The target is a bacterial SnoaL-like domain-containing protein.

Target sequence: MNNIQAKQFIDALYTAVDNKDLNFLEGVLADNVKFRIGNYPLIDNKAAVLDANRQFFSSIHSMSHRIDKISHTSNTLWCNGSVDYVRLDGSEHSANFATQLTIEQQKIVDYLVYADLSEL

Starting binder sequence: NNDSKMAQAILAFLLFIMRLMMPKKDPKKLKKAKEILKELKEAMKDPNMSEAEAKKLFKEKLERYKKIVIQ

This is the structural model for those sequences.
């Protein structure tokens, strides 16, 4: 995977996440995906990860990601950036994050988000 | 055990969801939301909760929390 392909994949993923697009996630997640946000416990199966993301999407009004940097080595992609959230009551907060994606057979097998959740 | 670890993961995720939904603008709603968070934190102290019990608690607490936040 070259840098252009890595950027295109990460941009497509975060566009889908910003649109709360569960069909995109179902298409790109491996059956054995490992998902984690911050220090919360790891979720290690596709159905549970989809359900967790469905609950997450229904719990916020909107989100908008900005990707600052992307790098990759072999099948491991990294990005960092920030995300702006609007809560259901209209209040806002922002978080800095970094994400590791590990890709096998064109599917995400690691989806590990290292986010600053201190302002929640 | 594995069942108890899954229960704790379910409750930890509920805590995350509740923090995302925290009603920051209305002090009366905030107080009520924090009471439900306290109930959840007490439930998380049970090392023997089953996965089935955690899923039931998840649904019950989240439904109550949403009624406070969205009303």
């Amino acid at each position: 995977m070259n840098n252009i392909q890595a950027k295109q994949f990460i941009d497509a993923l975060y566009t889908a996440v910003d649109n709360k697009d569960l069909n995109f996630l179902e298409g790109v997640l491996a059956d054995n995906v490992k998902f984690r946000i911050g220090n919360y416990p790891l979720i290690d199966n596709k159905a549970a990860v989809l359900d967790a993301n469905r609950q997450f999407f229904s719990s916020i009004h909107s989100m908008s990601h900005r990707i600052d940097k992307i790098s990759h080595t072999s099948n491991t992609l990294w990005c960092n950036g920030s995300v702006d959230y609007v809560r259901l009551d209209g209040s806002e907060h922002s978080a800095n994050f970094a994400t590791q994606l590990t890709i096998e057979q064109q599917k995400i097998v690691d989806y590990l988000v290292y986010a600053d959740l201190s302002e929640l | 055990n594995n069942d108890s670890k899954m229960a704790q993961a379910i409750l930890a995720f509920l805590l995350f969801i509740m923090r995302l939904m925290m009603p920051k603008k209305d002090p009366k709603k905030l107080k009520k939301a924090k009471e439900i968070l306290k109930e959840l934190k007490e439930a998380m102290k049970d090392p023997n909760m089953s996965e089935a019990e955690a899923k039931k608690l998840f649904k019950e607490k989240l439904e109550r929390y949403k009624k406070i936040v969205i009303q």

All structures and outcomes described here came from computation, and none was measured experimentally.

## Trial 1: Positions 16 and 69

The binder received two mutations, phenylalanine 16 to methionine and valine 69 to isoleucine, and ranked far below the starting design, which remained the baseline. In the first helix, Phe16 had nestled among the target's Ile37, Tyr40, Phe56, Leu117 and Leu120. Methionine kept these partners except Leu120, while Ile69, in the third helix, touched the target's Leu88 as valine had. A flexible chain may have filled the hydrophobic site less well than a ring, but the two mutations were not separated.

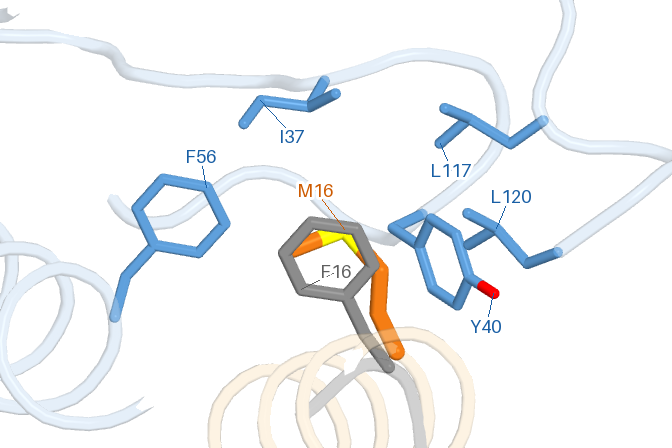
Phenylalanine 16 to methionine beside the target's Ile37, Tyr40, Phe56, Leu117 and Leu120, with the old side chain gray, the new one orange and target residues blue. Each close-up shows one of several predicted models, with close polar atoms joined by dashes; the description keeps to bonds found in a majority of the models.

## Trial 2: Positions 13 and 69

Phenylalanine 13 to tyrosine, combined with valine 69 to isoleucine, came out behind in the prediction. Phe13, in the first helix, had rested against the target's Ala52 and Gln55. Tyrosine added a hydrogen bond to the Ala52 backbone but lost Gln55, and Ile69 again stayed on Leu88. A buried hydroxyl must give up its bonds to water, so the new bond may not have repaid its cost.

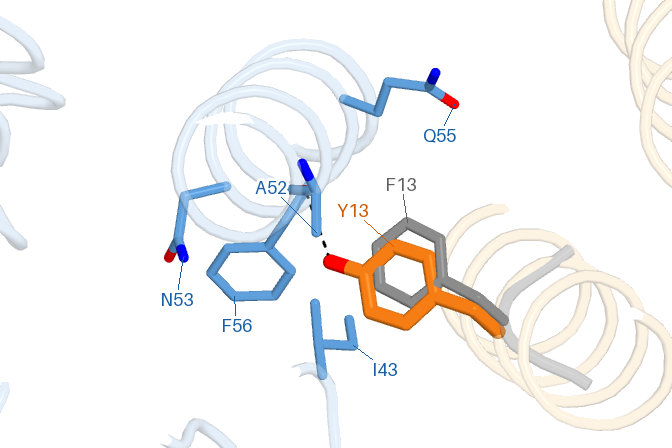
Phenylalanine 13 to tyrosine near the target's Ala52, Gln55 and Phe56.

## Trial 3: Positions 13 and 19

With phenylalanine 13 to isoleucine and arginine 19 to valine, predicted binding was far weaker. The variant could not be placed reliably on the target. Arg19, also in the first helix, had hydrogen-bonded to the target's Tyr40 and Leu117 backbone and leaned on Leu120. Valine's short, nonpolar side chain could form neither bond, and isoleucine lacked the broad face of Phe13. Either loss could have been responsible.

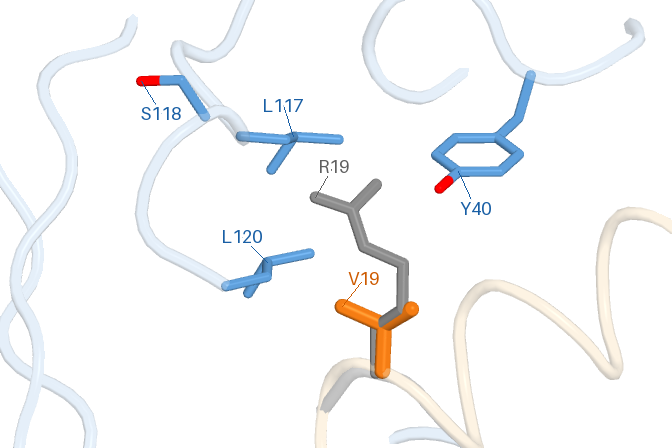
Arginine 19 to valine, laid onto the baseline's pose, near the target's Tyr40, Leu117 and Leu120.

## Trial 4: Position 22

Methionine 22 to lysine scored below the baseline. This binder loop residue had only grazed the target's Arg87 and Asp89. Lysine remained marginal, also brushing Ser91 and Leu120, while the binder's Lys24 lost contact with Ser91. Another positive charge may have been unwelcome here, since Lys24 already lay close to the like charge of Arg87.

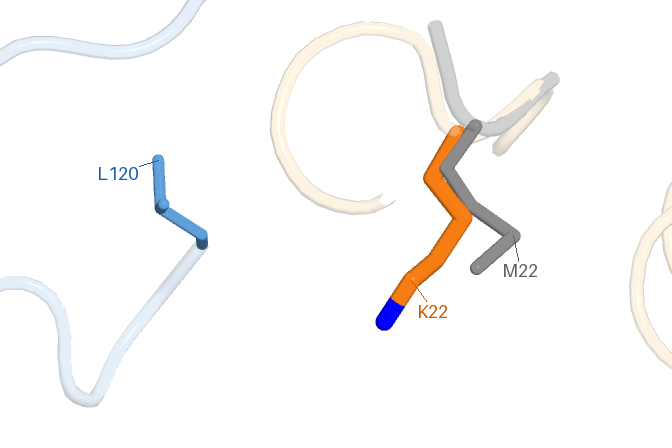
Methionine 22 to lysine near the target's Leu120.

## Trial 5: Positions 58 and 69

Phenylalanine 58 to methionine and valine 69 to isoleucine together came out ahead in the prediction, and both entered the baseline. In the third helix, Met58 kept the ring's contact with the target's Gln55, and Ile69 reached Asp89 as well as Leu88.

The first helix also changed partners. Met6 gained the target's Ile43 and Asp44, and Phe13 gained Phe35, although Phe16 lost Leu120, Ile17 lost Ser59, and Arg19 lost its bond to Leu117. A more pliable residue at 58 may have let the binder settle differently, but neither mutation was tested alone.

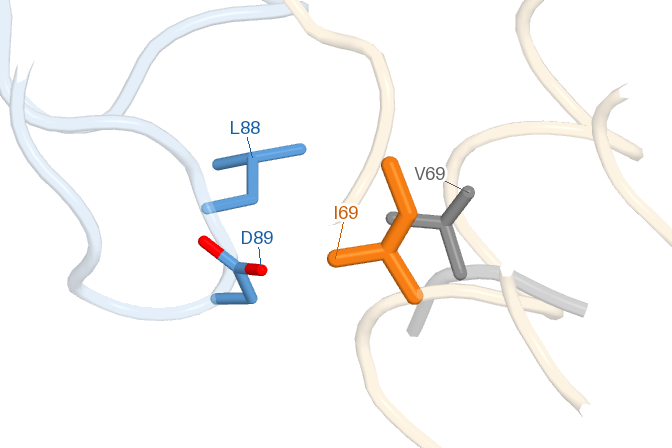
Valine 69 to isoleucine beside the target's Leu88 and Asp89.

## Trial 6: Position 16

On its own, phenylalanine 16 to methionine was expected to give a weaker binder. Methionine still met the target's Ile37, Tyr40 and Leu117 but no longer reached Phe56. With no accompanying mutation, the decline could be assigned to this position. It suggested that a flat, rigid ring suited the site lined by Tyr40 and Phe56 better than a slender hydrophobic chain did.

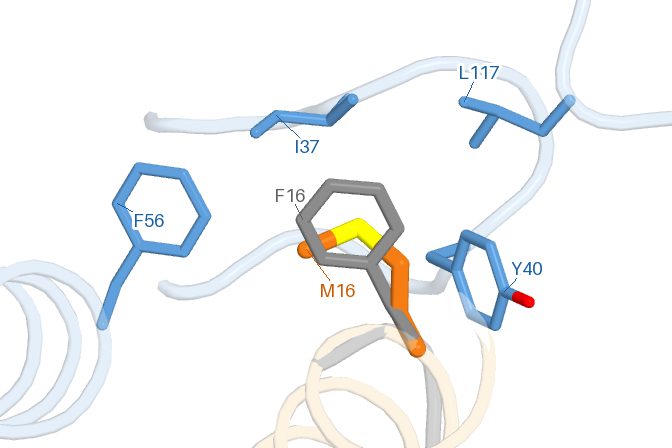
Phenylalanine 16 to methionine among the target's Ile37, Tyr40, Phe56 and Leu117.

## Trial 7: Positions 6 and 50

The variant carrying methionine 6 to glutamine and serine 50 to threonine ranked higher and became the baseline. Near the start of the first helix, Gln6 preserved methionine's contacts with the target's Ile43 and Asp44. It added hydrogen bonds to the backbones of Leu42 and Asp44 and to the Asp44 side chain. An amide can both donate and accept hydrogen bonds, which suits exposed loop backbone. Position 50, in a binder loop, had no lasting target contact before or after, making Gln6 the likelier, though unproven, source of the gain.

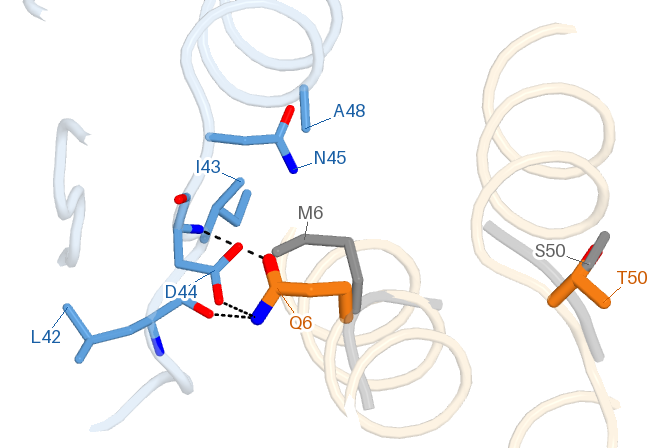
Methionine 6 to glutamine and serine 50 to threonine, with the target's Leu42, Ile43, Asp44 and Asn45.

## Trial 8: Positions 2 and 16

Asparagine 2 to lysine with phenylalanine 16 to lysine fell far behind in the prediction. No dependable binding arrangement emerged. Asn2, at the tip of the first helix, had only skimmed the target's Asp44, whereas Phe16 had sat among Ile37, Tyr40, Phe56 and Leu117. Placing a charge in those hydrophobic surroundings was probably the greater problem.

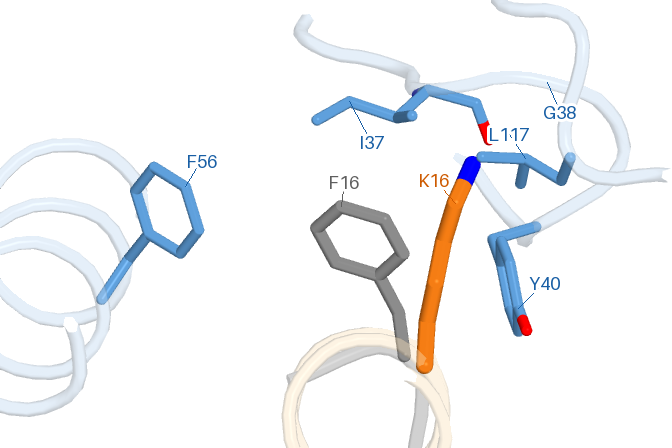
Phenylalanine 16 to lysine, laid onto the baseline's pose, among the target's Ile37, Tyr40, Phe56 and Leu117.

## Trial 9: Position 62

Predicted binding was stronger after leucine 62 to valine, and the mutation was kept. In the third helix, leucine had pressed against the target's Gln55, while the shorter valine only brushed Gln55, Ser58 and Ser59. Elsewhere, the binder's Ala12 and Leu15 gained the target's Tyr40, and Met58 gained Ala52. The binder's Met21 lost Ile60, and Lys66 lost its hydrogen bond to Ser58. Trimming this side chain may have allowed the helices to seat more snugly.

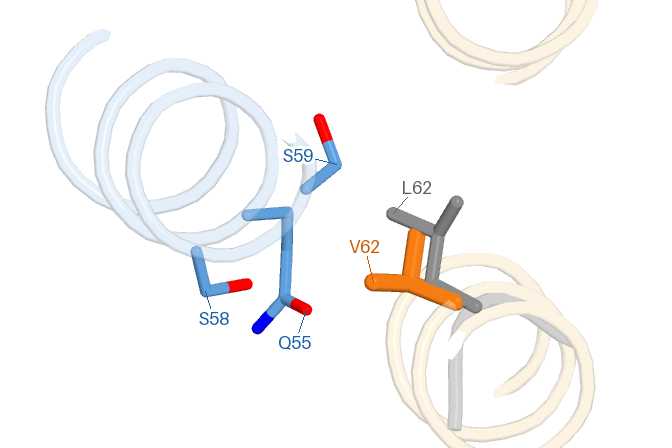
Leucine 62 to valine near the target's Gln55, Ser58 and Ser59.

## Trial 10: Positions 16 and 55

Phenylalanine 16 to methionine, paired with lysine 55 to leucine, ranked about level with the baseline and was not adopted. Met16 retained the target's Ile37 and Tyr40 but lost Phe56 and Leu117. In the third helix, Lys55 had touched the target's Ala48 and formed a salt bridge with Asp51, whereas leucine scarcely reached either. The contacts did not explain why these losses were tolerated, but the result showed that methionine at 16 was not always accompanied by a decline.

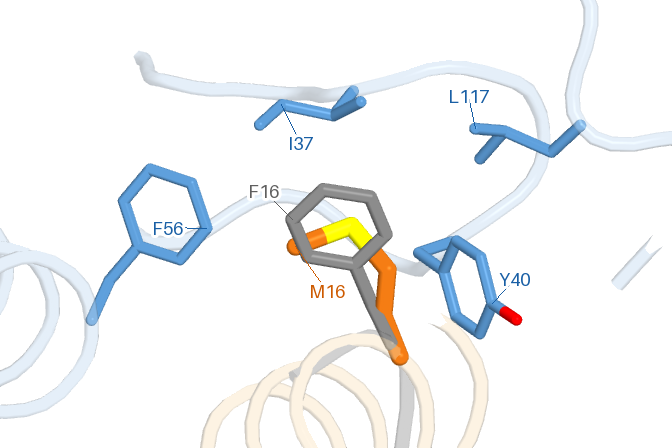
Phenylalanine 16 to methionine with the target's Ile37, Tyr40, Phe56 and Leu117.

## Trial 11: Positions 16 and 37

When phenylalanine 16 to methionine was joined by leucine 37 to isoleucine, the design ranked lower. The binder's position 37, in the second helix, made no persistent target contact with either side chain. Met16 again lost the target's Phe56, while the binder's Ala12 and Leu15 slipped off Tyr40 and Phe13 lost the target's Ile37. The resemblance to trial 6 pointed toward the missing ring, although an effect within the binder was also possible.

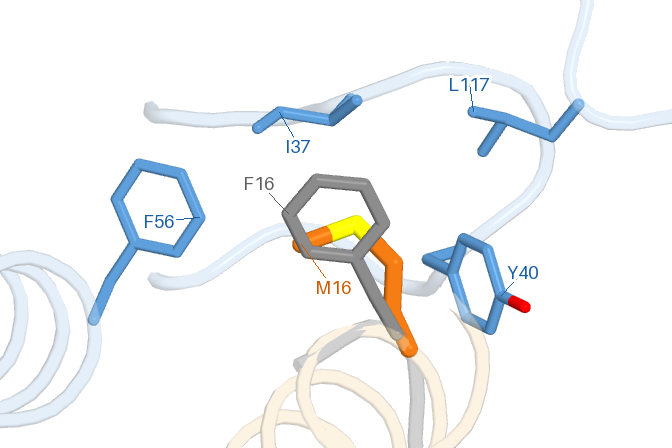
Phenylalanine 16 to methionine alongside the target's Ile37, Tyr40, Phe56 and Leu117.

## Trial 12: Position 2

Asparagine 2 to tyrosine left predicted binding essentially unchanged, and the baseline stood. Asn2 had by then formed a hydrogen bond with the target's Asp44. Tyrosine also bonded to Asp44, lay against it and added a bond to Asn45, but the binder's Gln6 lost its close packing with Ile43 and Asp44. The gain at one position may have been offset at the other.

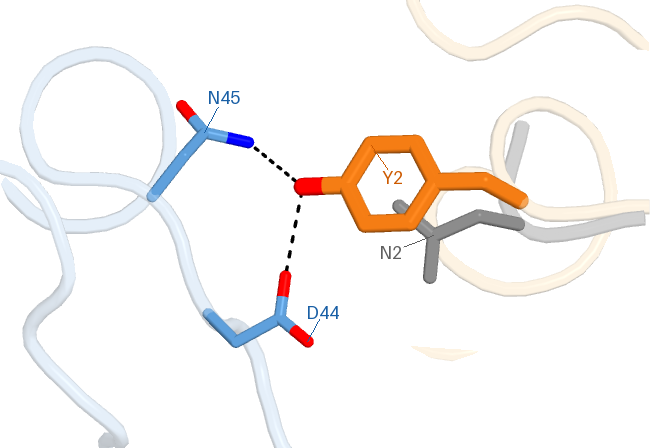
Asparagine 2 to tyrosine beside the target's Asp44 and Asn45.

## Trial 13: Position 18

Methionine 18 to leucine scored about the same as the baseline and was not retained. Although it lay in the first helix, neither side chain engaged the target consistently. Exchanging similar hydrophobic residues outside the contact surface apparently mattered little.

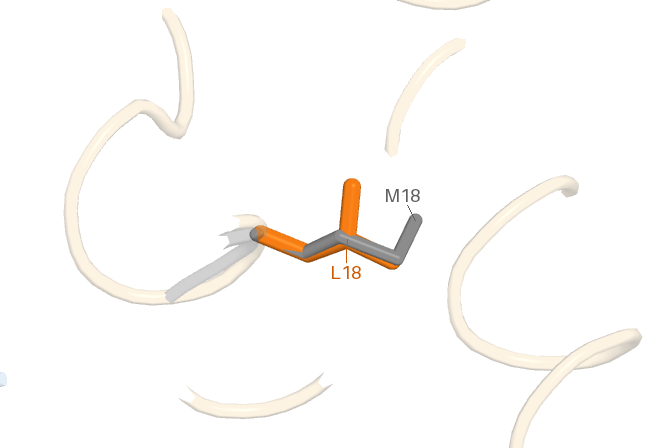
Methionine 18 to leucine, with no target residue close enough to be drawn.

## Trial 14: Positions 20 and 58

The binder with leucine 20 to phenylalanine and methionine 58 to tryptophan was expected to be much weaker. Leu20, late in the first helix, had fitted among the target's Phe56, Tyr85, His93 and Leu120. Phenylalanine exchanged His93 for Ile60 and kept the backbone hydrogen bond to Arg87, while Trp58 met the same Ala52 and Gln55 as methionine. Farther away, the binder's Gln6 lost its bond to Leu42, and both Gln6 and Ala9 lost Ile43. Extra bulk at either position may have levered the first helix away from that target loop.

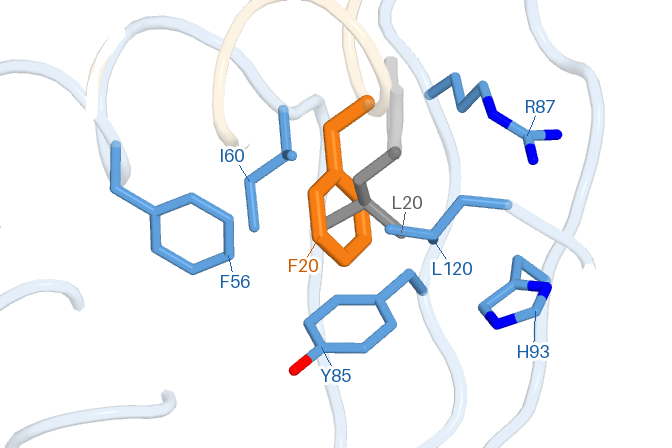
Leucine 20 to phenylalanine among the target's Phe56, Ile60, Tyr85, Arg87, His93 and Leu120.

## Trial 15: Positions 16 and 19

Phenylalanine 16 to isoleucine and arginine 19 to leucine together scored far below the baseline. Ile16 kept the target's Ile37, Tyr40 and Leu117 but fell short of Phe56. Leu19 still touched Leu120 but could not reproduce arginine's hydrogen bonds to Tyr40 and the Leu120 backbone. Hydrophobicity alone seemed insufficient here, though the cost could not be divided between the mutations.

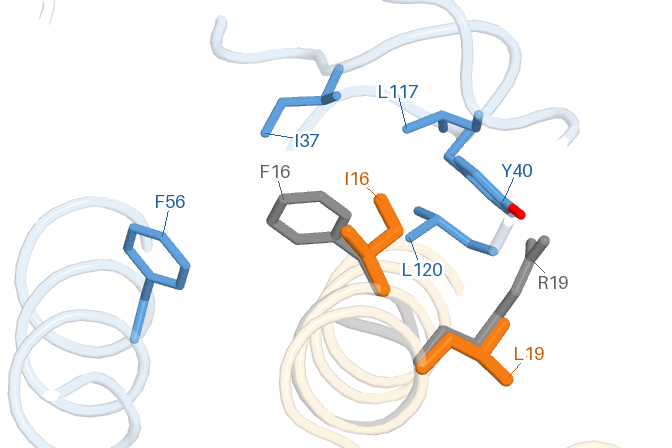
Phenylalanine 16 to isoleucine and arginine 19 to leucine, with the target's Ile37, Tyr40, Phe56, Leu117 and Leu120.

## Trial 16: Positions 36 and 64

The ranking hardly moved with isoleucine 36 to valine and arginine 64 to lysine, and neither was carried forward. These conservative mutations lay in the second and third helices, without sustained target contact before or after. The binder's Leu15 lost the target's Tyr40, and Arg19 lost its bond to the Leu120 backbone, suggesting that these particular contacts were dispensable.

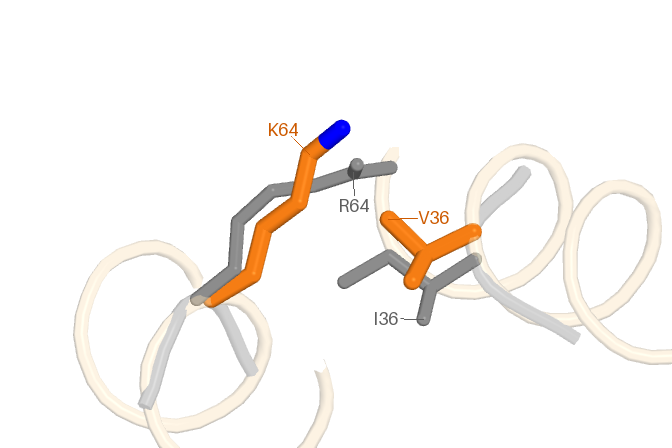
Isoleucine 36 to valine and arginine 64 to lysine, with no target residue near enough to be drawn.

## Trial 17: Positions 13 and 16

After phenylalanine 13 to serine and phenylalanine 16 to tryptophan, the design ranked far lower. Its position on the target could no longer be modelled with confidence. In the baseline, Phe13 spanned the target's Phe35, Ile37, Ile43, Ala52 and Phe56, sharing Ile37 and Phe56 with Phe16. Small, polar serine probably left that surface uncovered, and tryptophan may have crowded the adjoining site.

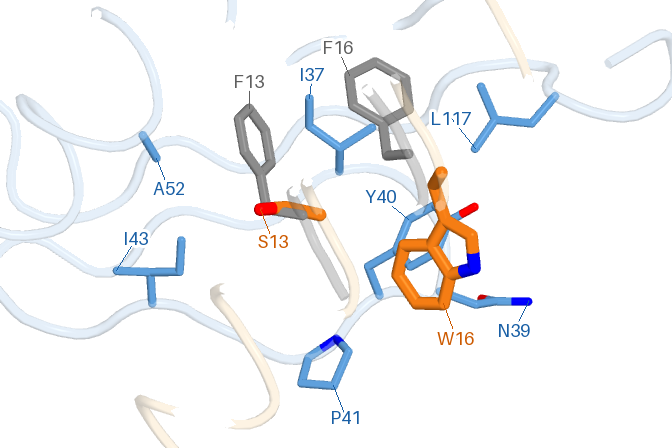
Phenylalanine 13 to serine and phenylalanine 16 to tryptophan, laid onto the baseline's pose, near the target's Ile37, Tyr40, Ile43, Ala52 and Leu117.

## Trial 18: Position 51

Glutamate 51 to leucine made predicted binding far weaker. At the start of the binder's third helix, Glu51 had hydrogen-bonded to the target's Asn45, which leucine only grazed. The binder's Ala9 lost Ile43, and Ala12 and Leu15 lost Tyr40. New contacts, including the binder's Met58 with Asp51 and Val62 with Gln55, did not compensate. The glutamate may have anchored the binder's orientation, and its charge may also have stabilized the start of its own helix.

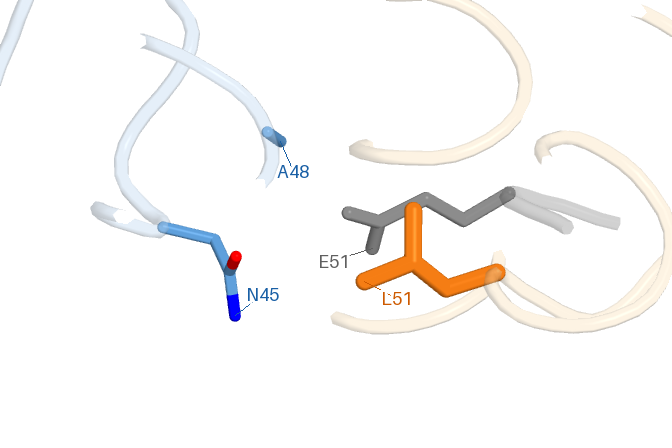
Glutamate 51 to leucine near the target's Asn45 and Ala48.

## The final design

The best design was the baseline established in trial 9. It carried methionine 6 to glutamine, serine 50 to threonine, phenylalanine 58 to methionine, leucine 62 to valine and valine 69 to isoleucine. It ranked far above the starting design, with a confidently predicted interface.

Final binder sequence: NNDSKQAQAILAFLLFIMRLMMPKKDPKKLKKAKEILKELKEAMKDPNMTEAEAKKLMKEKVERYKKIIIQ

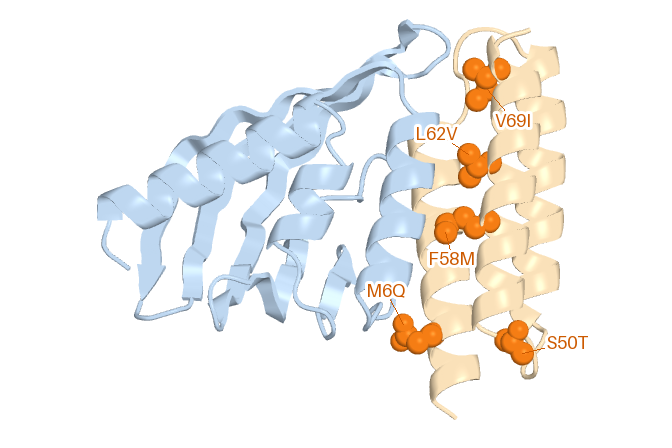
The final complex, with the target pale blue, the binder pale orange and side chains that differ from the start shown as orange spheres.

## What the target wants

The predictions favored a hydrophobic center on the binder's first helix, with phenylalanines at 13 and 16 and leucine at 20 gathered around the target's Phe56. Evidence was most direct for Phe16, since the other two were changed only in combinations.

Around that center, they favored hydrogen-bonding side chains: glutamine at 6 for the target's Leu42 and Asp44, arginine at 19 for Tyr40, and glutamate at 51 for Asn45. The binder's Lys24 and Lys25 also bonded through their backbones to Asp89, but were never varied. On the third helix, the preferred design had modest hydrophobic residues, with methionine at 58 and valine at 62 near the target's Gln55, and isoleucine at 69 against Leu88.

The predictions argued against lysine at 22, leucine at 51 and, in most settings, methionine at 16. They also disfavored combinations that replaced Phe13, put a charge at 16, removed the polar head of Arg19 or enlarged positions 20 and 58. Additional contacts did not guarantee a better ranking, and the fit of the whole interface appeared to matter more.